# Fitting a nanobody to a phage integrase domain

The starting design is a nanobody (VHH) that has no reliably predicted way of sitting on its target, the N-terminal SAM-like domain of a phage integrase from Halobacteria. Every structure and every effect on binding described here is computed, not measured.

Target sequence: MPRELSEDPKDRLGVYKRLEEVPSRYRLNQHAAAYRDKDVWETFLEDHLFPQYSSDRYRQDTCRAGQLWKEHMADRGRHHALATPADVDQWCKSLLDRRNVRTVYNHYWVRLERFYSWLLARTDHPHVYQPFLMAAVEYDTAGRIWDAKVSSR

Starting nanobody: QVQLQESGGGLEQPGGSLRLSCATSGVNLSKNIMGWYRQAPGKQRELVATFLSGLGTDYADFVEGRFTISRDNAKNTVYLQMNGLRPEDTAVYYCHALVWDNRLSRAFYYWGQGTQVTVSS

Co-folded model of the target and the binder:
């Protein structure tokens, strides 16, 4: 089947639409030890993202989003590559304290959703679900951020 | 262009065996995540077997050691060997690929048309 550009986040997810549907052996929390001290975000930037995008502004914006995400996840005691949908929703809430929905989507959500899409496609990572789109399905704040994407078309 | 085509389905008796094949093009079996899913009438599509990084090959709990996923990179083909078939294994079986698109920096899901497996008592 070809790619889908659906406005419904469920259509962009694989088999698992909600975290509770994911068998426990596939949940990311069990991989904490394997990920300790690994800068997975930096690998994504250097190996996959930045070779295709060279603008100084883009690099600065992307690094800022990644730094905020790493800090958010560290505060929650979880590696930045092993997030749950709840972690995503809380990040959206914190970003909205000082930013409008469109800014959160364009400058933060998109960049981290792309990171998790990359992880999902890697055979050297255990990812079988992606928490950003799951959060858009399950949570009000994350859903509002997703809706800003479709309303700006 | 990614294309996936399943074959090898059919009618079997409980305890029987089938070998499903998925012919692929536009996919690198060493780099792309590949798997088998199934969908019974009125049910959601569910994972059967997959190649996963860090876990090698993996299977849904209901497989209970009866199915084996394998691949032949030279023939661009993924297989599902199904032994000990049960009536509850009756479903359309789909080959699936998750393919990274470098230009878009995104992963996309691809599916074959499916092959019917029917197990009757």
């Amino acid at each position: 089947m070809p790619r889908e550009l659906s406005e419904d986040p469920k259509d962009r997810l694989g088999v698992y639409k909600r975290l509770e549907e994911v068998p426990s052996r596939y949940r990311l929390n069990q991989h904490a030890a394997a990920y300790r001290d690994k800068d997975v975000w930096e690998t994504f930037l250097e190996d996959h993202l930045f070779p295709q995008y060279s603008s100084d502004r883009y690099r600065q914006d992307t690094c800022r989003a990644g730094q905020l995400w790493k800090e958010h996840m560290a505060d929650r005691g979880r590696h930045h590559a092993l997030a749950t949908p709840a972690d995503v929703d809380q990040w959206c809430k914190s970003l909205l304290d000082r930013r409008n929905v469109r800014t959160v989507y364009n400058h933060y959500w998109v960049r981290l959703e792309r990171f998790y899409s990359w992880l999902l496609a890697r055979t050297d990572h255990p990812h079988v679900y992606q928490p950003f789109l799951m959060a858009a399905v399950e949570y009000d704040t994350a859903g509002r951020i997703w809706d800003a994407k479709v309303s700006s078309r | 262009q990614v294309q996936l085509q399943e074959s090898g389905g059919g009618l079997e008796q409980p305890g029987g065996s089938l070998r499903l094949s998925c012919a692929t093009s536009g996919v690198n079996l060493s780099k792309n995540i590949m798997g088998w899913y199934r969908q019974a009438p009125g049910k959601q599509r569910e994972l059967v077997a997959t190649f996963l990084s860090g876990l090698g090959t993996d299977y849904a709990d209901f497989v209970e050691g009866r199915f084996t996923i394998s691949r032949d990179n030279a023939k661009n083909t993924v297989y599902l060997q199904m032994n000990g078939l049960r009536p509850e294994d009756t479903a359309v079986y789909y080959c699936h690929a998750l393919v990274w698109d470098n230009r878009l920096s995104r992963a996309f899901y691809y599916w074959g048309q499916g092959t019917q497996v029917t197990v009757s008592s």

Residues are numbered sequentially along each chain, not by an antibody scheme. CDR1, CDR2 and CDR3 are the nanobody's variable loops. Each candidate makes its swaps on the baseline, the best design so far, and is compared with it.

## 1. L98->I/S105->K

In CDR3, leucine becomes its isomer and a small serine becomes a long, positive lysine. With the starting placement uncertain, neither old residue has identifiable partners. The pair is predicted to destabilize the complex and is dropped. The candidate's placement is also uncertain, so contacts cannot explain the loss.

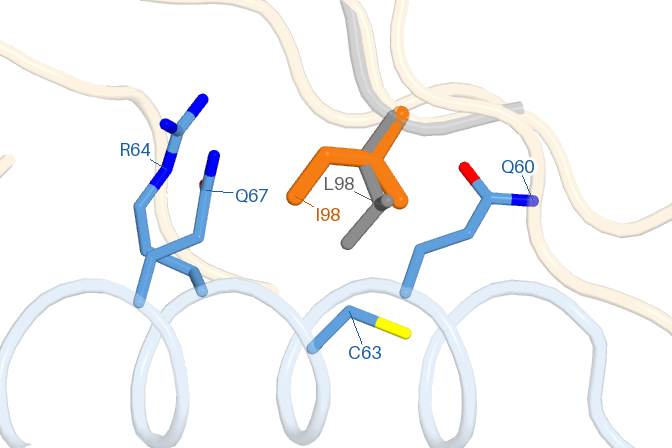
L98->I near target Q60, C63, R64 and Q67, with the old binder laid onto the new pose, the old side chain gray, the new one orange and target residues blue. Dashes in these pictures mark polar contacts in a single prediction; some don't hold up in repeat predictions, and the text doesn't count them.

## 2. R103->Y

This swap trades a positive CDR3 side chain, again without assignable contacts, for an aromatic one. The variant's predicted affinity stays about level with the baseline. No dependable binding position emerges, and the starting design is retained.

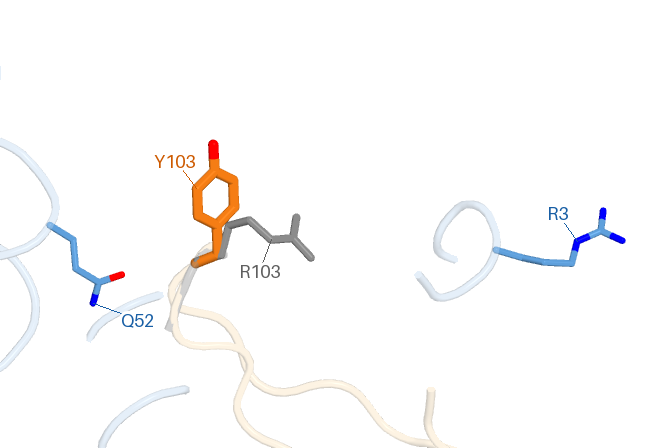
R103->Y, shown with target R3 and Q52.

## 3. N32->K/G54->P

An asparagine in CDR1 becomes lysine, and a flexible glycine in CDR2 becomes proline. Neither has established partners beforehand. The computed binding outlook is strongly positive, and both swaps enter the baseline.

The nanobody now has a defined seat. Its K32 hydrogen-bonds to the backbone of target L119, L120, R122, H125 and H127, where a helix ends and turns into a loop. Helix ends like this expose carbonyl oxygens, natural partners for lysine's positive tip. Binder P54 only grazes target T123 and H125, though it may stiffen CDR2. This candidate alone cannot divide the credit.

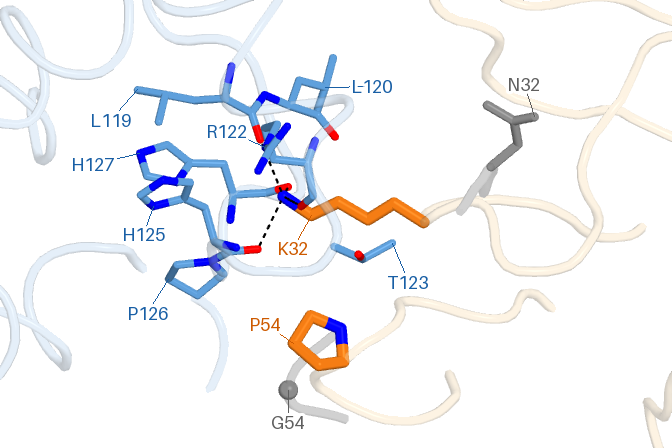
N32->K/G54->P beside target L119, L120, R122, T123 and H125 to H127, with the old binder laid onto the new pose.

## 4. F108->M

F108 in CDR3 rests against target R3 and L5. With flexible methionine in its place, predicted binding stays level, and the baseline keeps phenylalanine. M108 leans on target E4 instead, while binder S105 loses its hydrogen bond to target H48. The target's N-terminal stretch seems to accept either hydrophobic shape.

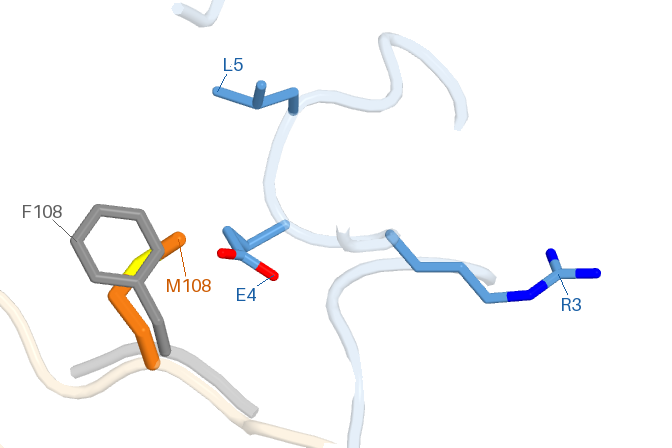
F108->M beside target R3, E4 and L5.

## 5. D58->G

This swap removes the CDR2 side chain that hydrogen-bonds to target Y16. The candidate is a predicted regression from the baseline, so D58 stays.

Glycine makes no lasting contact. Nearby, binder L55 leaves target P126 and V128, and the backbone of binder T57 loses its hydrogen bond to target Y26. New packing elsewhere, including binder W100 against target F44, does not compensate. D58 probably helps position the surrounding loop as well as supplying its own bond.

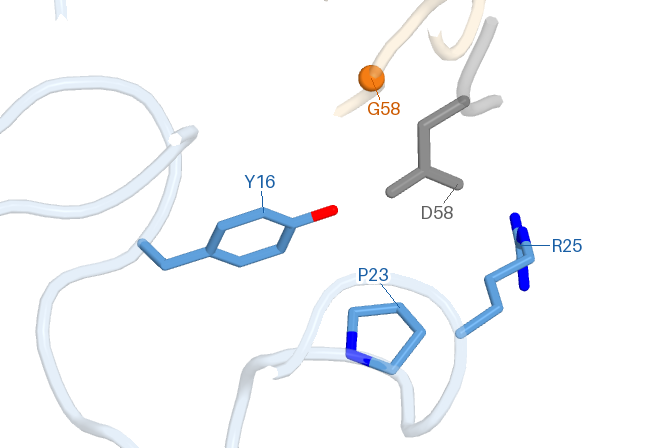
D58->G with target Y16, P23 and R25.

## 6. I33->R/S105->D

I33 in CDR1 touches target V128, while S105 in CDR3 hydrogen-bonds to target H48 and lies against R114. Putting charges at both positions makes predicted binding weaker, and neither swap is kept.

D105 preserves the hydrogen bond and adds a salt bridge to target R114. However, R33 takes up the backbone of target L120, R122 and H125, the nanobody shifts, and its K32 loses bonds to target L119, L120 and R122. The adjacent positive residues may compete for one site, which could mask any benefit from D105.

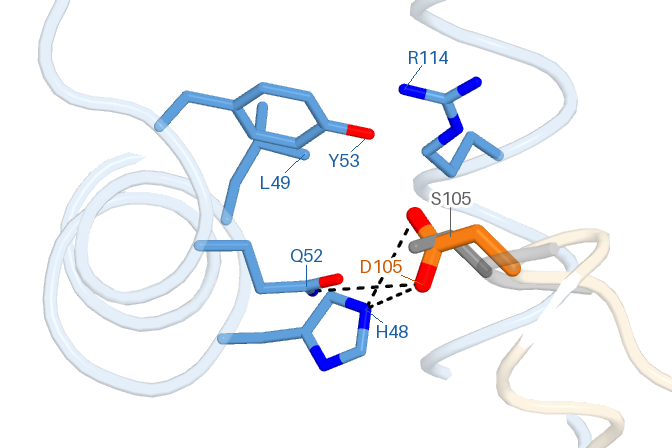
S105->D among target H48, L49, Q52, Y53 and R114.

## 7. L52->I

L52 in CDR2 nestles among target Y16, Y26 and V128. Isoleucine has the same size but branches closer to the backbone. The swap is predicted to destabilize the complex, so leucine remains.

I52 no longer reaches target Y16. Binder L55 also loses target V128, and binder T57 its backbone bond to target Y26. This patch appears sensitive to shape, so matching hydrophobicity is not enough.

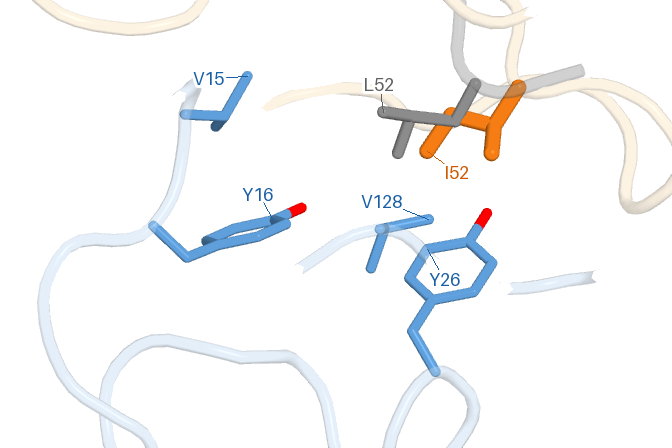
L52->I with target V15, Y16, Y26 and V128.

## 8. R106->G

R106 in CDR3 sits near target R12, another positive residue. The glycine variant's predicted affinity remains close to the baseline's, and the swap is not adopted.

G106 just brushes target S117. Binder A107 exchanges its backbone hydrogen bond to that serine for simple packing, and binder F108 gains contact with target R12. Relief of charge repulsion may be offset by the lost bond and a looser loop.

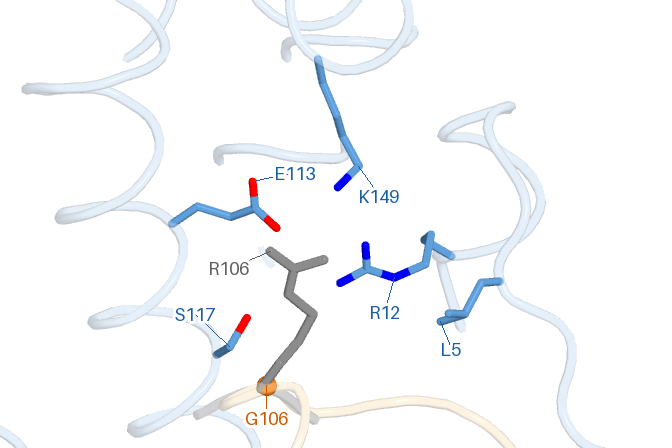
R106->G with target L5, R12, E113, S117 and K149.

## 9. N102->R

N102 in CDR3 makes only glancing contact with target H48 and Q52. With arginine there, the computed outlook is neutral, and the baseline stands. R102 merely skims target Q52, while contacts elsewhere are both gained and lost. A position at the edge of the interface plausibly has room for a longer side chain without profiting from it.

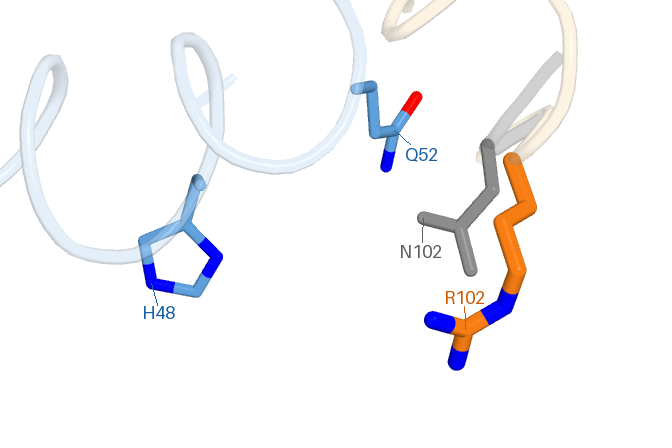
N102->R near target H48 and Q52.

## 10. S53->A

S53 in CDR2 has no persistent target partner, and alanine removes its hydroxyl. Given this swap, predicted binding rises, and A53 joins the baseline.

The new side chain contacts target H125 and V128 only faintly, which hardly explains the gain. One possibility is that a methyl group is easier to shield from water than a hydroxyl with no partner across the interface.

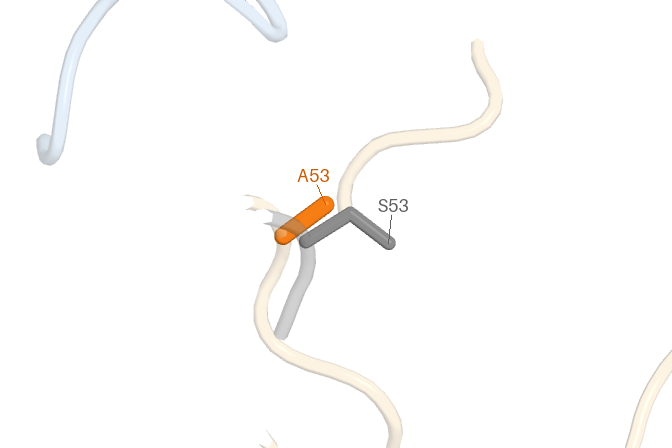
S53->A, with no target residue near enough to be drawn.

## 11. I33->F/D58->Q

Binder I33, against target V128, grows into an aromatic ring, while binder D58, bonded to target Y16, becomes longer and neutral. The result is a large predicted regression, and both swaps are discarded.

Locally, little looks amiss: F33 touches target V15, L120 and V128, and Q58 keeps the hydrogen bond. But binder K32 loses its bond to target L120 and its contact with A121, and binder W100 leaves target H48. The bulky ring may displace its lysine neighbour, although the change at 58 could also contribute.

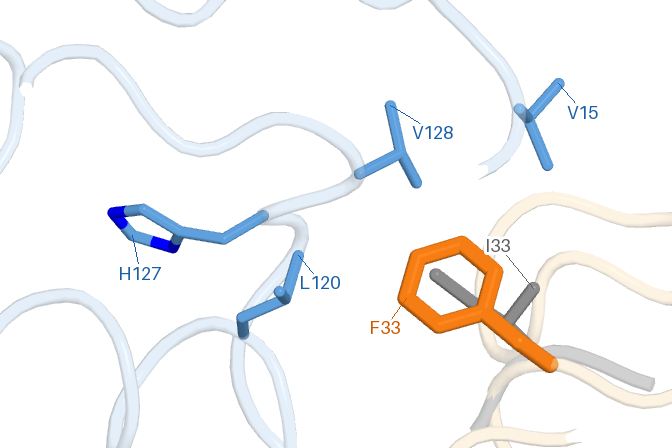
I33->F among target V15, L120, H127 and V128.

## 12. P54->G/L104->A

P54 in CDR2 lightly meets target T123, H125 and P126, and L104 in CDR3 grazes target R114. Trimming both makes modelled binding weaker, so the baseline is unchanged.

G54 holds no steady contact, A104 only skims target Y53 and R114, and binder L55 loses target Y26 and P126. Proline restricts the backbone and may help aim L55, but its effect cannot be separated from that of the second swap.

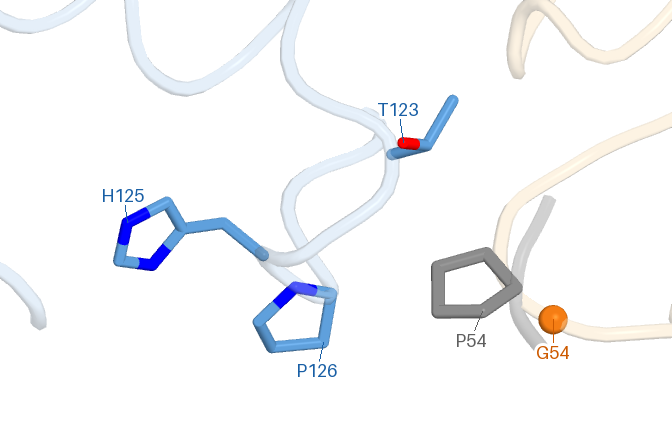
P54->G beside target T123, H125 and P126.

## 13. L98->D/F108->I

Both swaps lie in CDR3. L98 covers target L120 and A121, whereas F108 has no stable partner in the current baseline. The pair is predicted to destabilize the complex severely and is rejected.

The nanobody shifts, bringing D98 against target G14 and V15, with a hydrogen bond to the latter's backbone. Binder K32 loses its bonds to target L119 and L120, and I108 finds no partner. The likelier cause is D98, since burying a carboxylate against nonpolar side chains is costly, though the swap is not tested alone.

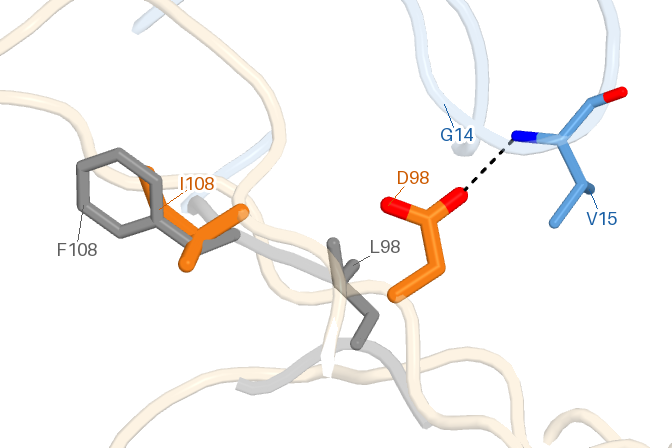
L98->D/F108->I with target G14 and V15, the old binder laid onto the new pose.

## 14. K32->L

K32 in CDR1 bonds to the target backbone between L119 and H127 and lies along target A121, R122 and T123. The leucine variant's predicted affinity sinks far below the baseline's, so lysine stays.

L32 makes no lasting contact, and the losses spread to binder L55 in CDR2 and A107 in CDR3. Leucine's side chain cannot donate hydrogen bonds. As a single swap, this is the clearest evidence that K32 anchors the modelled interface.

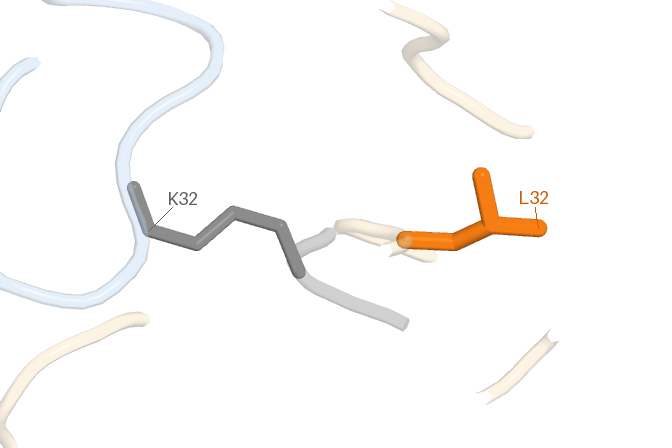
K32->L, with the old binder laid onto the new pose.

## 15. L55->I/F108->Y

L55 in CDR2 lies against target Y26, P126 and V128, and F108 in CDR3 is still unengaged. The computed outlook for these conservative swaps is neutral, and neither is carried forward.

I55 keeps the same partners and Y108 gains none, although binder R106 loses a salt bridge to target E113. Position 55 seems more tolerant of altered branching than position 52.

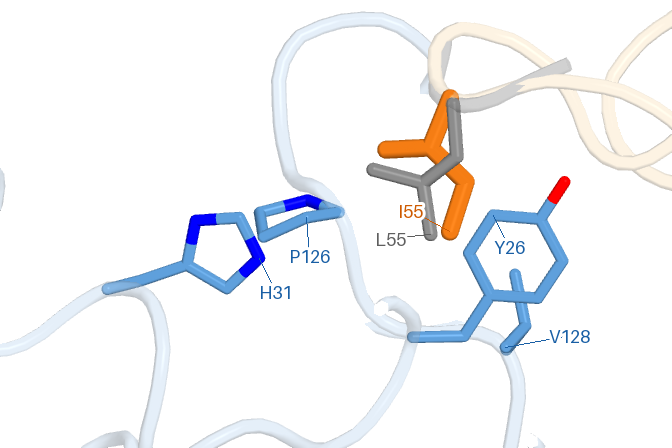
L55->I with target Y26, H31, P126 and V128.

## 16. L104->Y/S105->D

In CDR3, L104 only brushes target R114, while S105 rests against that arginine and hydrogen-bonds to target H48. Given tyrosine and aspartate, predicted binding rises, and this candidate becomes the baseline.

Y104 reaches target E4 and L5. D105 hydrogen-bonds to target H48 and Q52 and forms a salt bridge with R114, while binder R106 settles against target E113 and R114. A broader side chain and a complementary charge may both help. D105 makes the same bridge in candidate 6, which suggests that R33 is the liability there, but neither candidate isolates the aspartate.

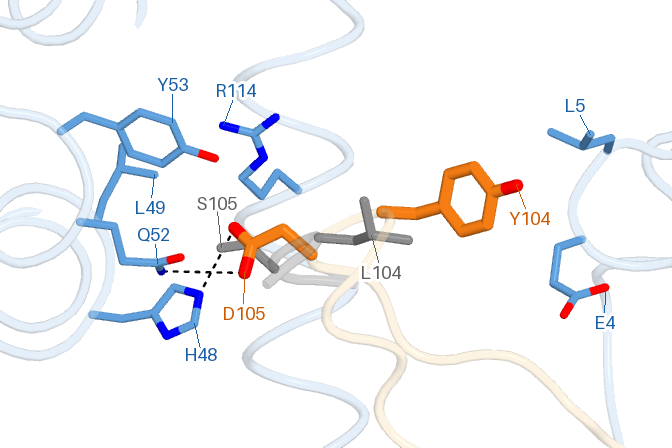
L104->Y/S105->D with target E4, L5, H48, Q52 and R114.

## What this target wants from a binder

The best design is candidate 16, which carries N32->K/S53->A/G54->P/L104->Y/S105->D. It is predicted to bind far better than the start, with a confidently modelled interface.

Final nanobody: QVQLQESGGGLEQPGGSLRLSCATSGVNLSKKIMGWYRQAPGKQRELVATFLAPLGTDYADFVEGRFTISRDNAKNTVYLQMNGLRPEDTAVYYCHALVWDNRYDRAFYYWGQGTQVTVSS

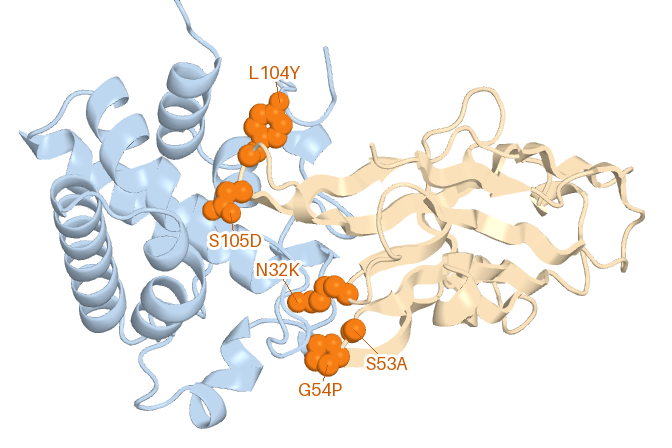
The whole final complex, with the target pale blue, the binder pale orange and side chains that differ from the start as orange spheres.

Above all, the predictions favor lysine at binder position 32, donating hydrogen bonds to the target backbone at the helix end and loop spanning L119 to H127. Beside it they favor keeping I33, since candidates with arginine or phenylalanine there disturb the lysine's bonds.

In CDR2, they favor leucine at 52 and leucine or isoleucine at 55 against the target's Y26 and V128 patch, with aspartate at 58 bonding to target Y16. Alanine is preferred to serine at 53, and proline probably suits 54, although both make little contact.

In CDR3, they favor a hydrophobic residue at 98 over target L120 and, as a pair, tyrosine at 104 and aspartate at 105, the latter facing target H48, Q52 and R114. Binder W100 and Y109 also supply aromatic packing but are untested, while positions 102, 106 and 108 tolerate the single swaps tried.

The predictions argue against replacing or crowding K32, changing the branching at 52, stripping the side chain from 58 and, probably, placing a charge at 98. They also caution against judging a swap by its own new contacts, because several candidates gain those while loosening the surrounding interface.